The target was an AfsR/SARP family transcriptional regulator from Streptomyces.

Target sequence: MRFGVLGPLAVWTADGEPVPIPGAKVRALLAHLLVEPGRAVSVGRLVDELWGAALPDDPGNTLQGKVSQLRRALERAEPGGRELVVSGAGASGYLLRTGPGAVDAGRF

Starting antibody Fv, numbered sequentially along each chain: VH: EVQLQQSGAELVKAGASVKLSCPASGLFSTNLFIHWVKQRPEQGLEWIGRIRPYYGSTKFDPKFQGKATITADTSSNTAYLQLSSLTSEDTAVYYCARQDGFDLAYWGQGTTLTVSS VL: DIQMTQSSSSFSVSLGDRVTITCKATEDIGDYLAWYQQKPGSAPRLLISGASTLQTGVPSRFSGSGSGKDYTLSITSLQTEDVATYYCQQNLDYPRTFGGGTKLEIK

The predicted pose of the binder on its target:
Amino acid sequence: MRFGVLGPLAVWTADGEPVPIPGAKVRALLAHLLVEPGRAVSVGRLVDELWGAALPDDPGNTLQGKVSQLRRALERAEPGGRELVVSGAGASGYLLRTGPGAVDAGRF
Amino acid sequence: EVQLQQSGAELVKAGASVKLSCPASGLFSTNLFIHWVKQRPEQGLEWIGRIRPYYGSTKFDPKFQGKATITADTSSNTAYLQLSSLTSEDTAVYYCARQDGFDLAYWGQGTTLTVSS
Amino acid sequence: DIQMTQSSSSFSVSLGDRVTITCKATEDIGDYLAWYQQKPGSAPRLLISGASTLQTGVPSRFSGSGSGKDYTLSITSLQTEDVATYYCQQNLDYPRTFGGGTKLEIK
């Protein structure tokens, strides 16, 4: 799976098929995980970045729903795609597991 | 520029098979995706399936499983649609189309298939 | 599988009319929707990608809108060359299903 962040957010399969990521919050979630690929972003930071002052009633549960949506979109595209979004222990949050050169910003 | 020049009209007896061709001349890429679309007389468009000719990988609408086979020849970037056990329900125009982004941006002229009893 | 419904199979229209064609998905498709125009005897032509992005060479009287499950194609000031059948297609998931089509006919 490859990711482009130097323009509009874009996702491709290993074979180059474009991957749809439906939902503005789900795309924003992915974009935040792509800032530092392979490094966990805490639940609290993700909630702040996605909603700011306009928090949902249950932010942690709402975030879990967005993570689940992201996992489904990636799995729809490639077998094993859901496993790219890794849960950390406790409140350590989520990370995006990518291979070398999978993110265009990391190449520069 | 991409041109999709489909094979000519076919008249085939019920129970037989037919193979329709879609050469995708002008562009050669690992990102080439060819789709097949059916249109019965006075009816809408039905998505059949698609192939990535370079890898031979396919996706199908389940209702065409067992009816339709999609193959490709990578040396010529030609996709093929084979239809088996033909019935009057298979009488239609069959389009091939090339994907650009998520959309079917380039369409062949269509091949008319008529199935006779 | 995602099903696409165009509630009207045809409209009787007059030149200069504003025409609105609707398309409904069985689930949220997140704007992964294309519109195609097909004139009699011709292959379909891509008009709009991503629910609202006009393709190059498509007249500005065409527009697309909507979100979630509900999408529309609008034609302002209908011209004779706009008399055709219009199809929506979702491209979120496989199978990449079409709507049933909406045919515009001159009164």

All structures and effects described here were computed, and none was measured in an experiment.

## Design 1: VH F102V

VH F102V was predicted to destabilize the complex. In the starting design, this CDR-H3 phenylalanine lay against P18, V19 and P20, a nonpolar stretch of a target loop. With valine, the antibody could not be placed with confidence. The short side chain probably could not cover the same surface. The starting design remained the baseline.

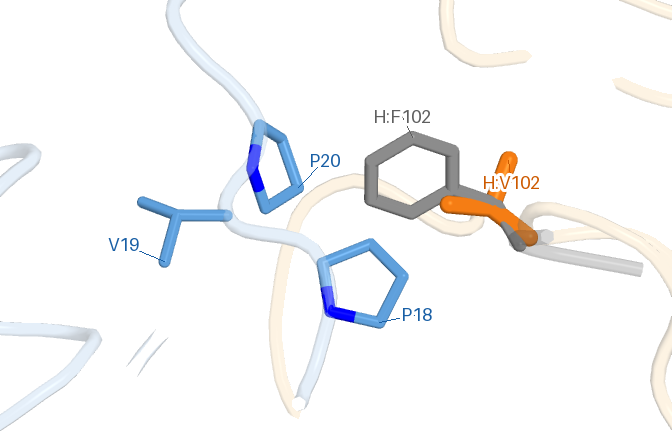
VH F102V beside target P18, V19 and P20, with the old side chain in gray, the new one in orange and target residues in blue. The close-ups each come from a single predicted structure, whose polar contacts are dashed; the text counts only contacts that most of the models share.

## Design 2: VL Y32N

The complex was predicted to be stabilized by VL Y32N, which entered the baseline. The CDR-L1 tyrosine had rested on target P20, I21 and P22 and hydrogen bonded to the I21 backbone, whereas asparagine only grazed P20 through G23. Its neighbors made new contacts, however. VL D28 hydrogen bonded to target Q69, and VL D31 gained a hydrogen bond to the target G23 backbone and a salt bridge with target R27. The smaller residue may have let these polar groups reach the target.

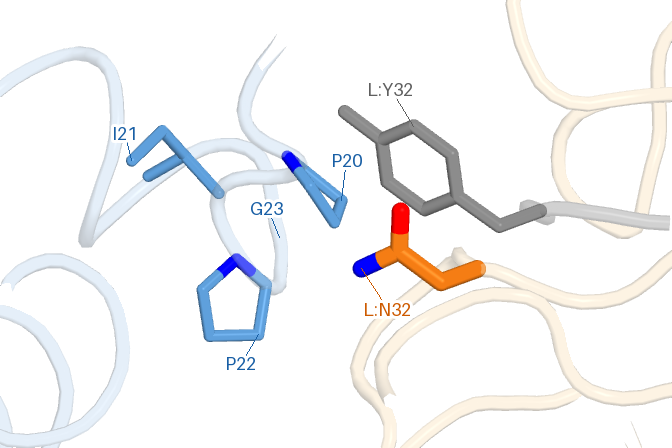
VL Y32N next to target P20, I21, P22 and G23.

## Design 3: VL D31W

VL D31W was predicted to destabilize the complex strongly and was discarded. The CDR-L1 aspartate had held the target G23 backbone and paired with target R27, and the variant had no reliable binding mode. Tryptophan cannot form that salt bridge, and its bulk may also have been hard to accommodate.

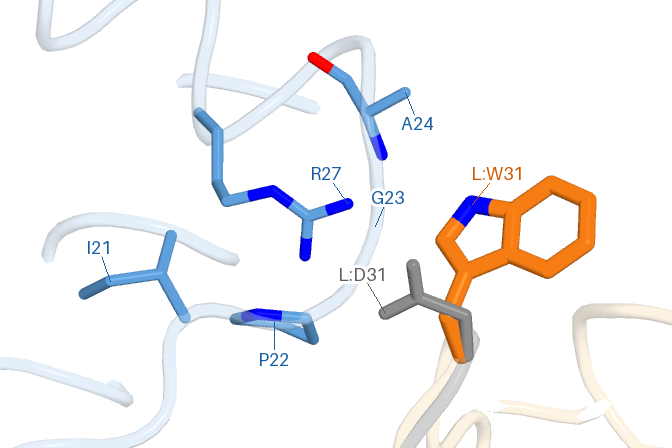
VL D31W, overlaid on the earlier design's pose, near target I21 through A24 and R27.

## Design 4: VH Y55N + VL N32F

Together, VH Y55N + VL N32F were predicted to stabilize the complex, and they became part of the baseline. In CDR-H2, VH N55 hydrogen bonded to target D15, which the tyrosine had only brushed. VL F32 restored close contact with target P20, I21 and P22, a nonpolar surface well suited to a ring.

The pose also shifted. VH R52 settled against target D15, VH S57 hydrogen bonded to it, and VH F33 traded target P18 for G16. The salt bridge from VL E27 to target R76 was lost, as was the bond from VL D28 to target Q69. Neither mutation could be credited alone.

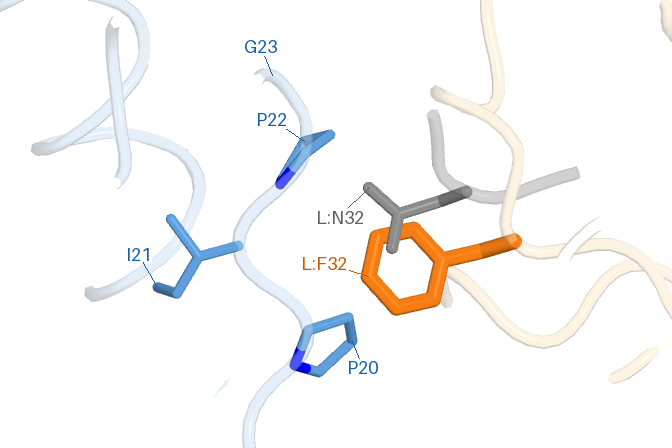
VL N32F with target P20, I21, P22 and G23.

## Design 5: VL G30D

A large destabilization was predicted for VL G30D, so the baseline kept its glycine. That CDR-L1 residue had been in faint contact with target P22, and the aspartate variant could not be positioned reliably. Such a small contact did not explain the loss. Possibly the loop needed glycine's flexibility, or tolerated no further negative charge near VL D28 and D31.

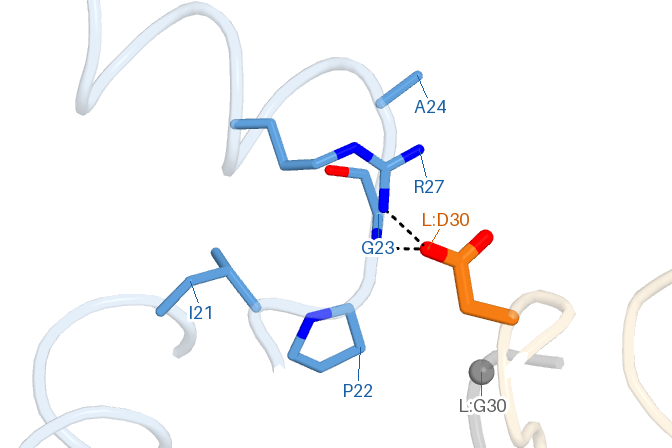
VL G30D near target I21 through A24 and R27.

## Design 6: VH N55Q + VH F102W

VH N55Q + VH F102W left the predicted stability about the same and were not adopted. The longer glutamine lost the hydrogen bond to target D15, while tryptophan covered target P18, V19 and P20 as phenylalanine had. VH F33 moved from target G16 back to P18. VH R52 exchanged its packing against target D15 for contact with E17 and a hydrogen bond to the G16 backbone, and VH S57 released D15. A larger ring seemed to fit at VH 102, although gains and losses may have canceled.

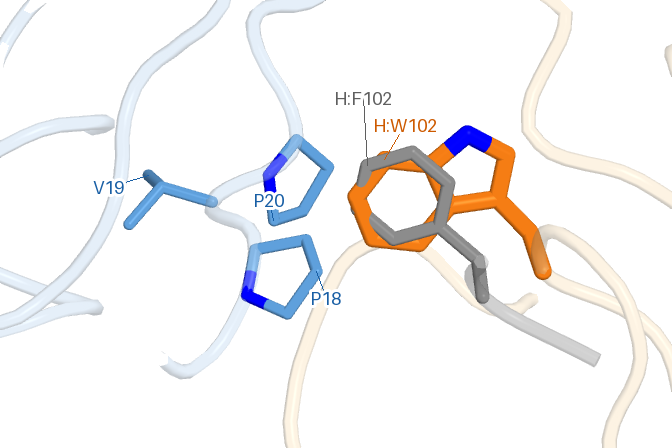
VH F102W against target P18, V19 and P20.

## Design 7: VH R52F

VH R52F was predicted to destabilize the complex, and the baseline was unchanged. The CDR-H2 arginine had lain along target D15, formed a salt bridge with it and hydrogen bonded to its backbone. Phenylalanine kept only the packing, and the bond from VH S57 to D15 also disappeared. The ring probably left the aspartate short of polar partners.

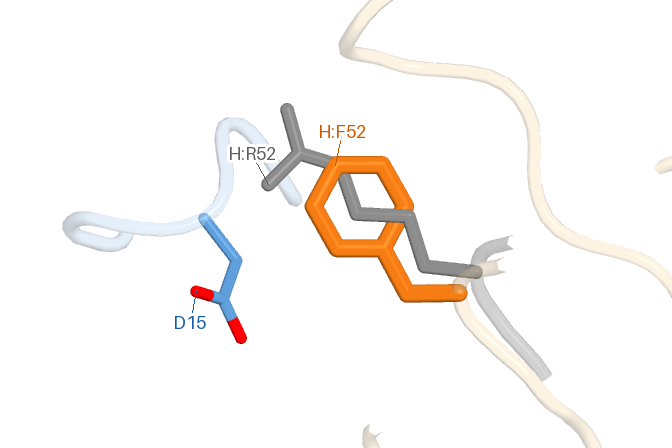
VH R52F beside target D15.

## Design 8: VL Y94L

Destabilization was predicted for VL Y94L, which was set aside. In CDR-L3, the tyrosine had both leaned on target E17 and hydrogen bonded to it. Leucine hardly reached that residue. Being shorter and lacking a hydroxyl, it apparently could replace neither function.

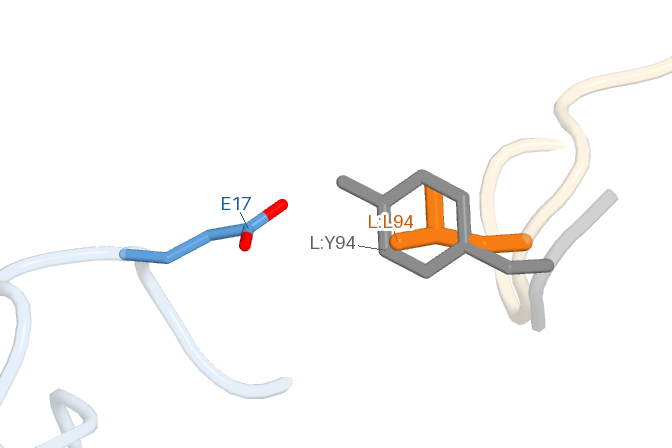
VL Y94L beside target E17.

## Design 9: VH S57T

VH S57T was predicted to stabilize the complex and was carried into the baseline. Serine and threonine both hydrogen bonded to target D15 from CDR-H2, so the contacts did not account for the difference. Threonine's added methyl group may have helped hold the hydroxyl in a useful orientation.

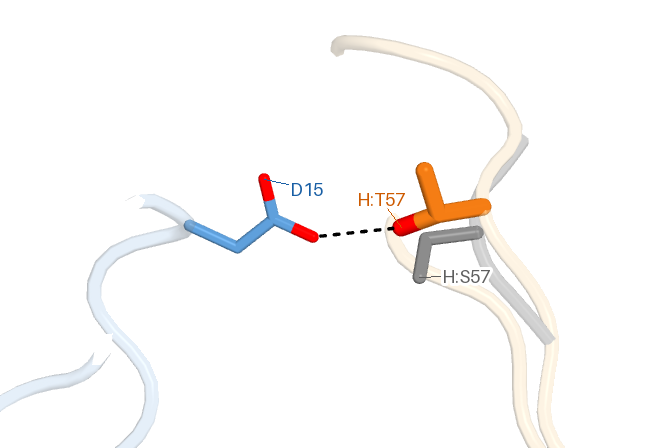
VH S57T next to target D15.

## Design 10: VH F33L + VH R52N

The pair VH F33L + VH R52N was predicted to destabilize the complex and was dropped. In CDR-H1, VH F33 had spanned target D15, G16 and E17, but leucine reached only E17. VH N52 retained arginine's hydrogen bond to the target D15 backbone without its salt bridge or packing. Both mutations thinned the contact around D15, and either could have been responsible.

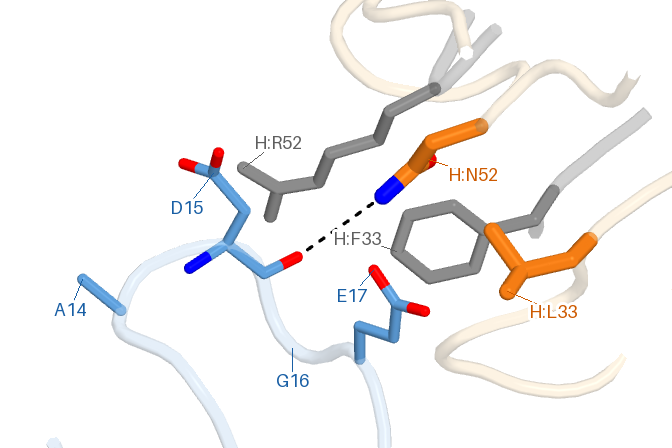
VH F33L + VH R52N near target A14, D15, G16 and E17.

## Design 11: VH T57S + VL L92G

VH T57S + VL L92G were predicted to destabilize the complex severely, and neither was kept. VH T57 had hydrogen bonded to target D15, and VL L92 in CDR-L3 had contacted target P20, P22 and R76. No dependable pose emerged for the variant. Since it differed from design 4 only by VL L92G, the glycine was the likely cause, removing a nonpolar side chain from the prolines and perhaps loosening the loop.

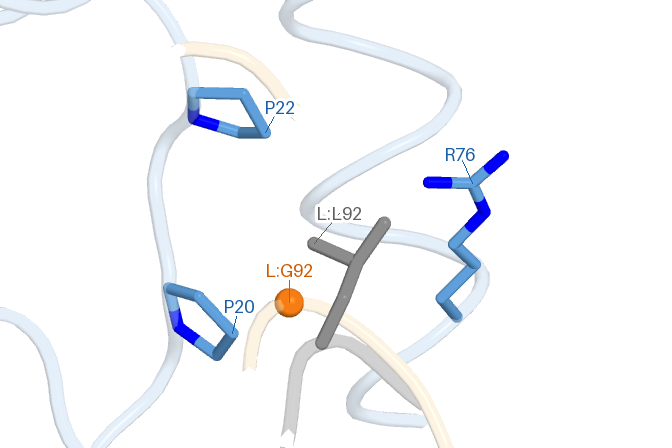
VL L92G with target P20, P22 and R76.

## Design 12: VH R52T + VH N55L

With VH R52T + VH N55L, predicted stability was essentially unchanged, and the baseline stood. Threonine made no consistent target contact, giving up all of arginine's interactions with target D15. Leucine replaced the VH N55 hydrogen bond to D15 with nonpolar contact. The arginine was thus apparently dispensable in this setting, perhaps because packing from VH 55 compensated.

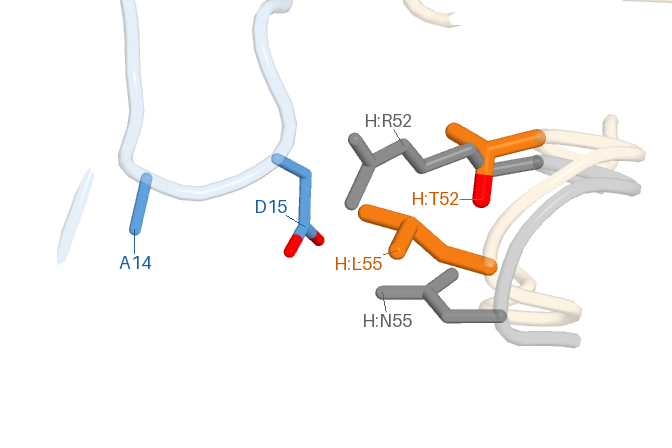
VH R52T + VH N55L near target A14 and D15.

## Design 13: VH R52N + VH N55Y

VH R52N + VH N55Y were predicted to stabilize the complex, giving a new baseline. Of arginine's contacts with target D15, VH N52 kept only the backbone hydrogen bond. VH 55 returned to its original tyrosine, which now lay against D15 in place of asparagine's hydrogen bond. VH R50 gained a salt bridge with D15, and VH T57 drew close against it.

A smaller residue at VH 52 may have let its neighbors close around the aspartate, with VH R50 supplying the charge. VH R52N had also appeared in design 10, so its value could not be separated from the accompanying mutations.

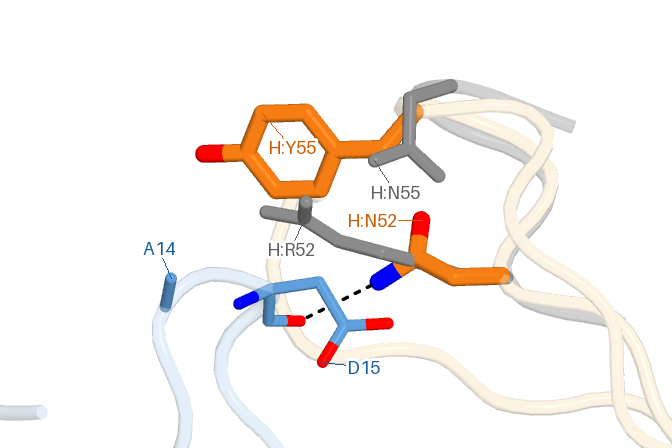
VH R52N + VH N55Y near target A14 and D15.

## Design 14: VH F33H + VL R96P

A major destabilization was predicted for VH F33H + VL R96P, and both were rejected. VH F33 had covered target D15 through E17, while VL R96 in CDR-L3 had formed a salt bridge with E17. The variant's placement was uncertain. Histidine offered a smaller, more polar ring, and proline removed the charge and constrained the backbone, so either could have disturbed the hold on E17.

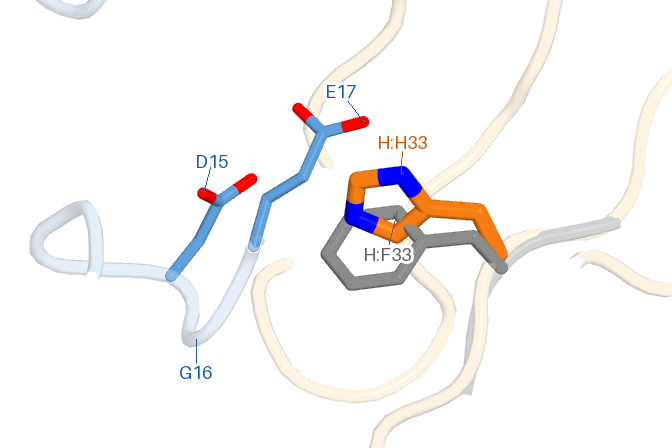
VH F33H, overlaid on the earlier design's pose, with target D15, G16 and E17.

## Design 15: VH F33I + VL G30A

VH F33I + VL G30A were predicted to destabilize the complex and did not enter the baseline. Isoleucine kept contact with target E17 but lost D15 and G16, as leucine had in design 10, and VH R50 lost its salt bridge with D15. VL A30 met target P22 more closely than glycine had. The contacts pointed toward the missing ring, though a cost from alanine could not be excluded.

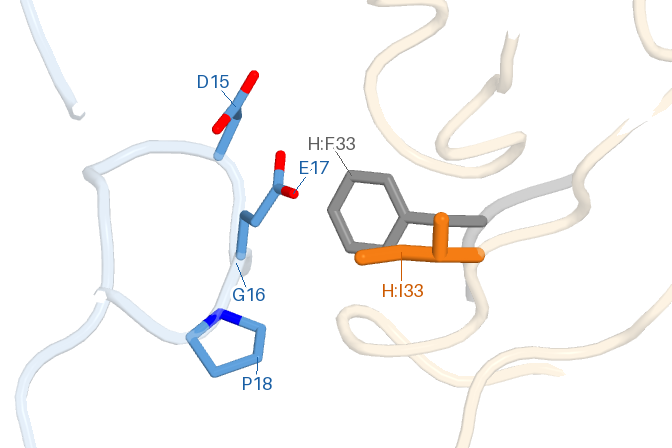
VH F33I beside target D15, G16, E17 and P18.

## Design 16: VL N91T

VL N91T was predicted to be about neutral and was not retained. Both asparagine and threonine made only marginal contact with target P20. This CDR-L3 side chain appeared to contribute little directly to the interface.

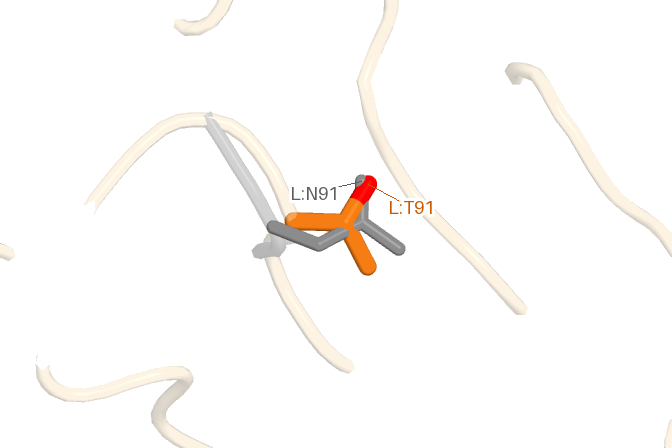
VL N91T, with no target residue close enough to be drawn.

## Design 17: VH Y55S + VL Y94E

The complex was predicted to be greatly destabilized by VH Y55S + VL Y94E, so both tyrosines stayed. VH Y55 had rested against target D15, and VL Y94 had contacted and hydrogen bonded to target E17. The variant found no convincing pose. Serine offered little packing surface, and glutamate would likely have repelled E17, but their separate effects were unknown.

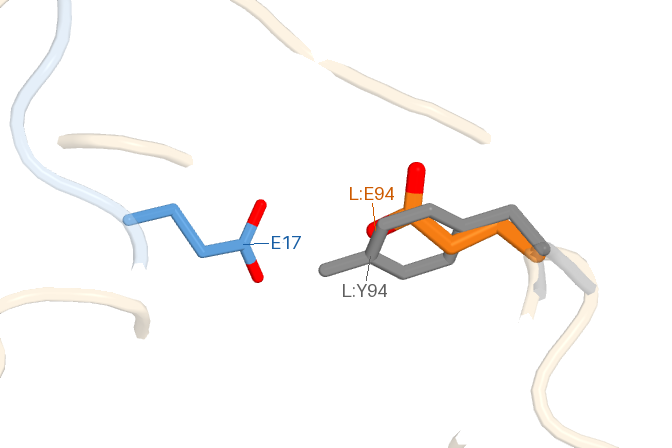
VL Y94E, overlaid on the earlier design's pose, beside target E17.

## Design 18: VH F102Y + VL F32L

VH F102Y + VL F32L were predicted to destabilize the complex markedly, leaving the baseline as it was. The two phenylalanines had jointly covered target P18 through P22, and the variant could not be modeled in a trustworthy position. Tyrosine may have brought a hydroxyl onto a nonpolar surface, or leucine may have fitted the prolines less well. Design 2, with VL N32, had shown that a ring at VL 32 was not always required.

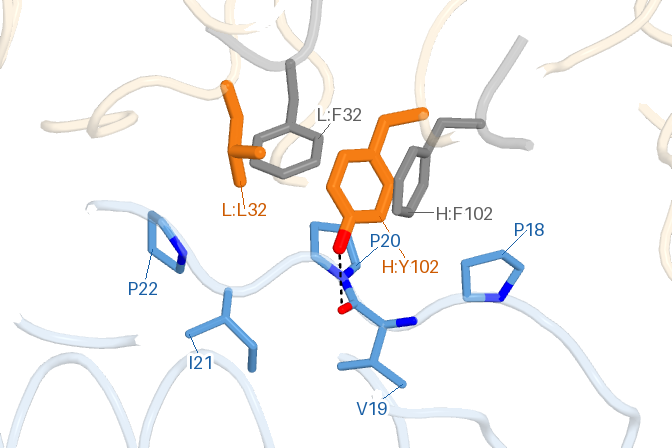
VH F102Y + VL F32L along target P18 through P22.

## Final design and what the target favored

The best design overall was design 13, which differed from the start by VH R52N + VH S57T + VL Y32F. It was predicted to stabilize the complex greatly relative to the start, and its modeled interface was of moderate confidence.

Final sequence: VH: EVQLQQSGAELVKAGASVKLSCPASGLFSTNLFIHWVKQRPEQGLEWIGRINPYYGTTKFDPKFQGKATITADTSSNTAYLQLSSLTSEDTAVYYCARQDGFDLAYWGQGTTLTVSS VL: DIQMTQSSSSFSVSLGDRVTITCKATEDIGDFLAWYQQKPGSAPRLLISGASTLQTGVPSRFSGSGSGKDYTLSITSLQTEDVATYYCQQNLDYPRTFGGGTKLEIK

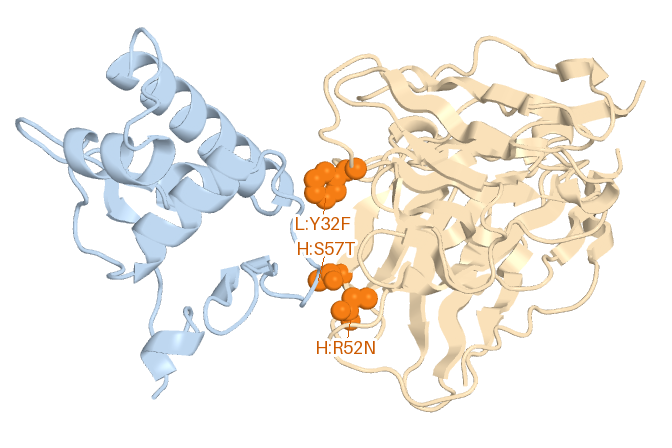
The whole final complex, with the target in pale blue, the binder in pale orange and the side chains that differ from the start as orange spheres.

The predictions favored a binder that matched both parts of the target loop from D15 to P22. The acidic part called for positive charges and hydrogen bond donors supported by rings. VH R50 paired with target D15 and E17, and VL R96 with E17. VH N52 bonded to the D15 backbone, VH T57 also bonded to D15, and VL Y94 bonded to E17. VH F33 and VH Y55 supplied the packing.

The nonpolar part, target P18 through P22, favored large hydrophobic side chains: VH F102, VL F32 and VL L92, the last also contacting target R76 alongside VL D93. VL 32 was adaptable, since asparagine there outperformed tyrosine.

The predictions argued against small residues at VH 102 or VL 92, phenylalanine at VH 52, leucine at VL 94, aspartate at VL 30 and tryptophan at VL 31. Replacing VH F33 or VL R96, or placing an acid opposite target E17, also looked unfavorable, though those changes were tested only alongside other mutations.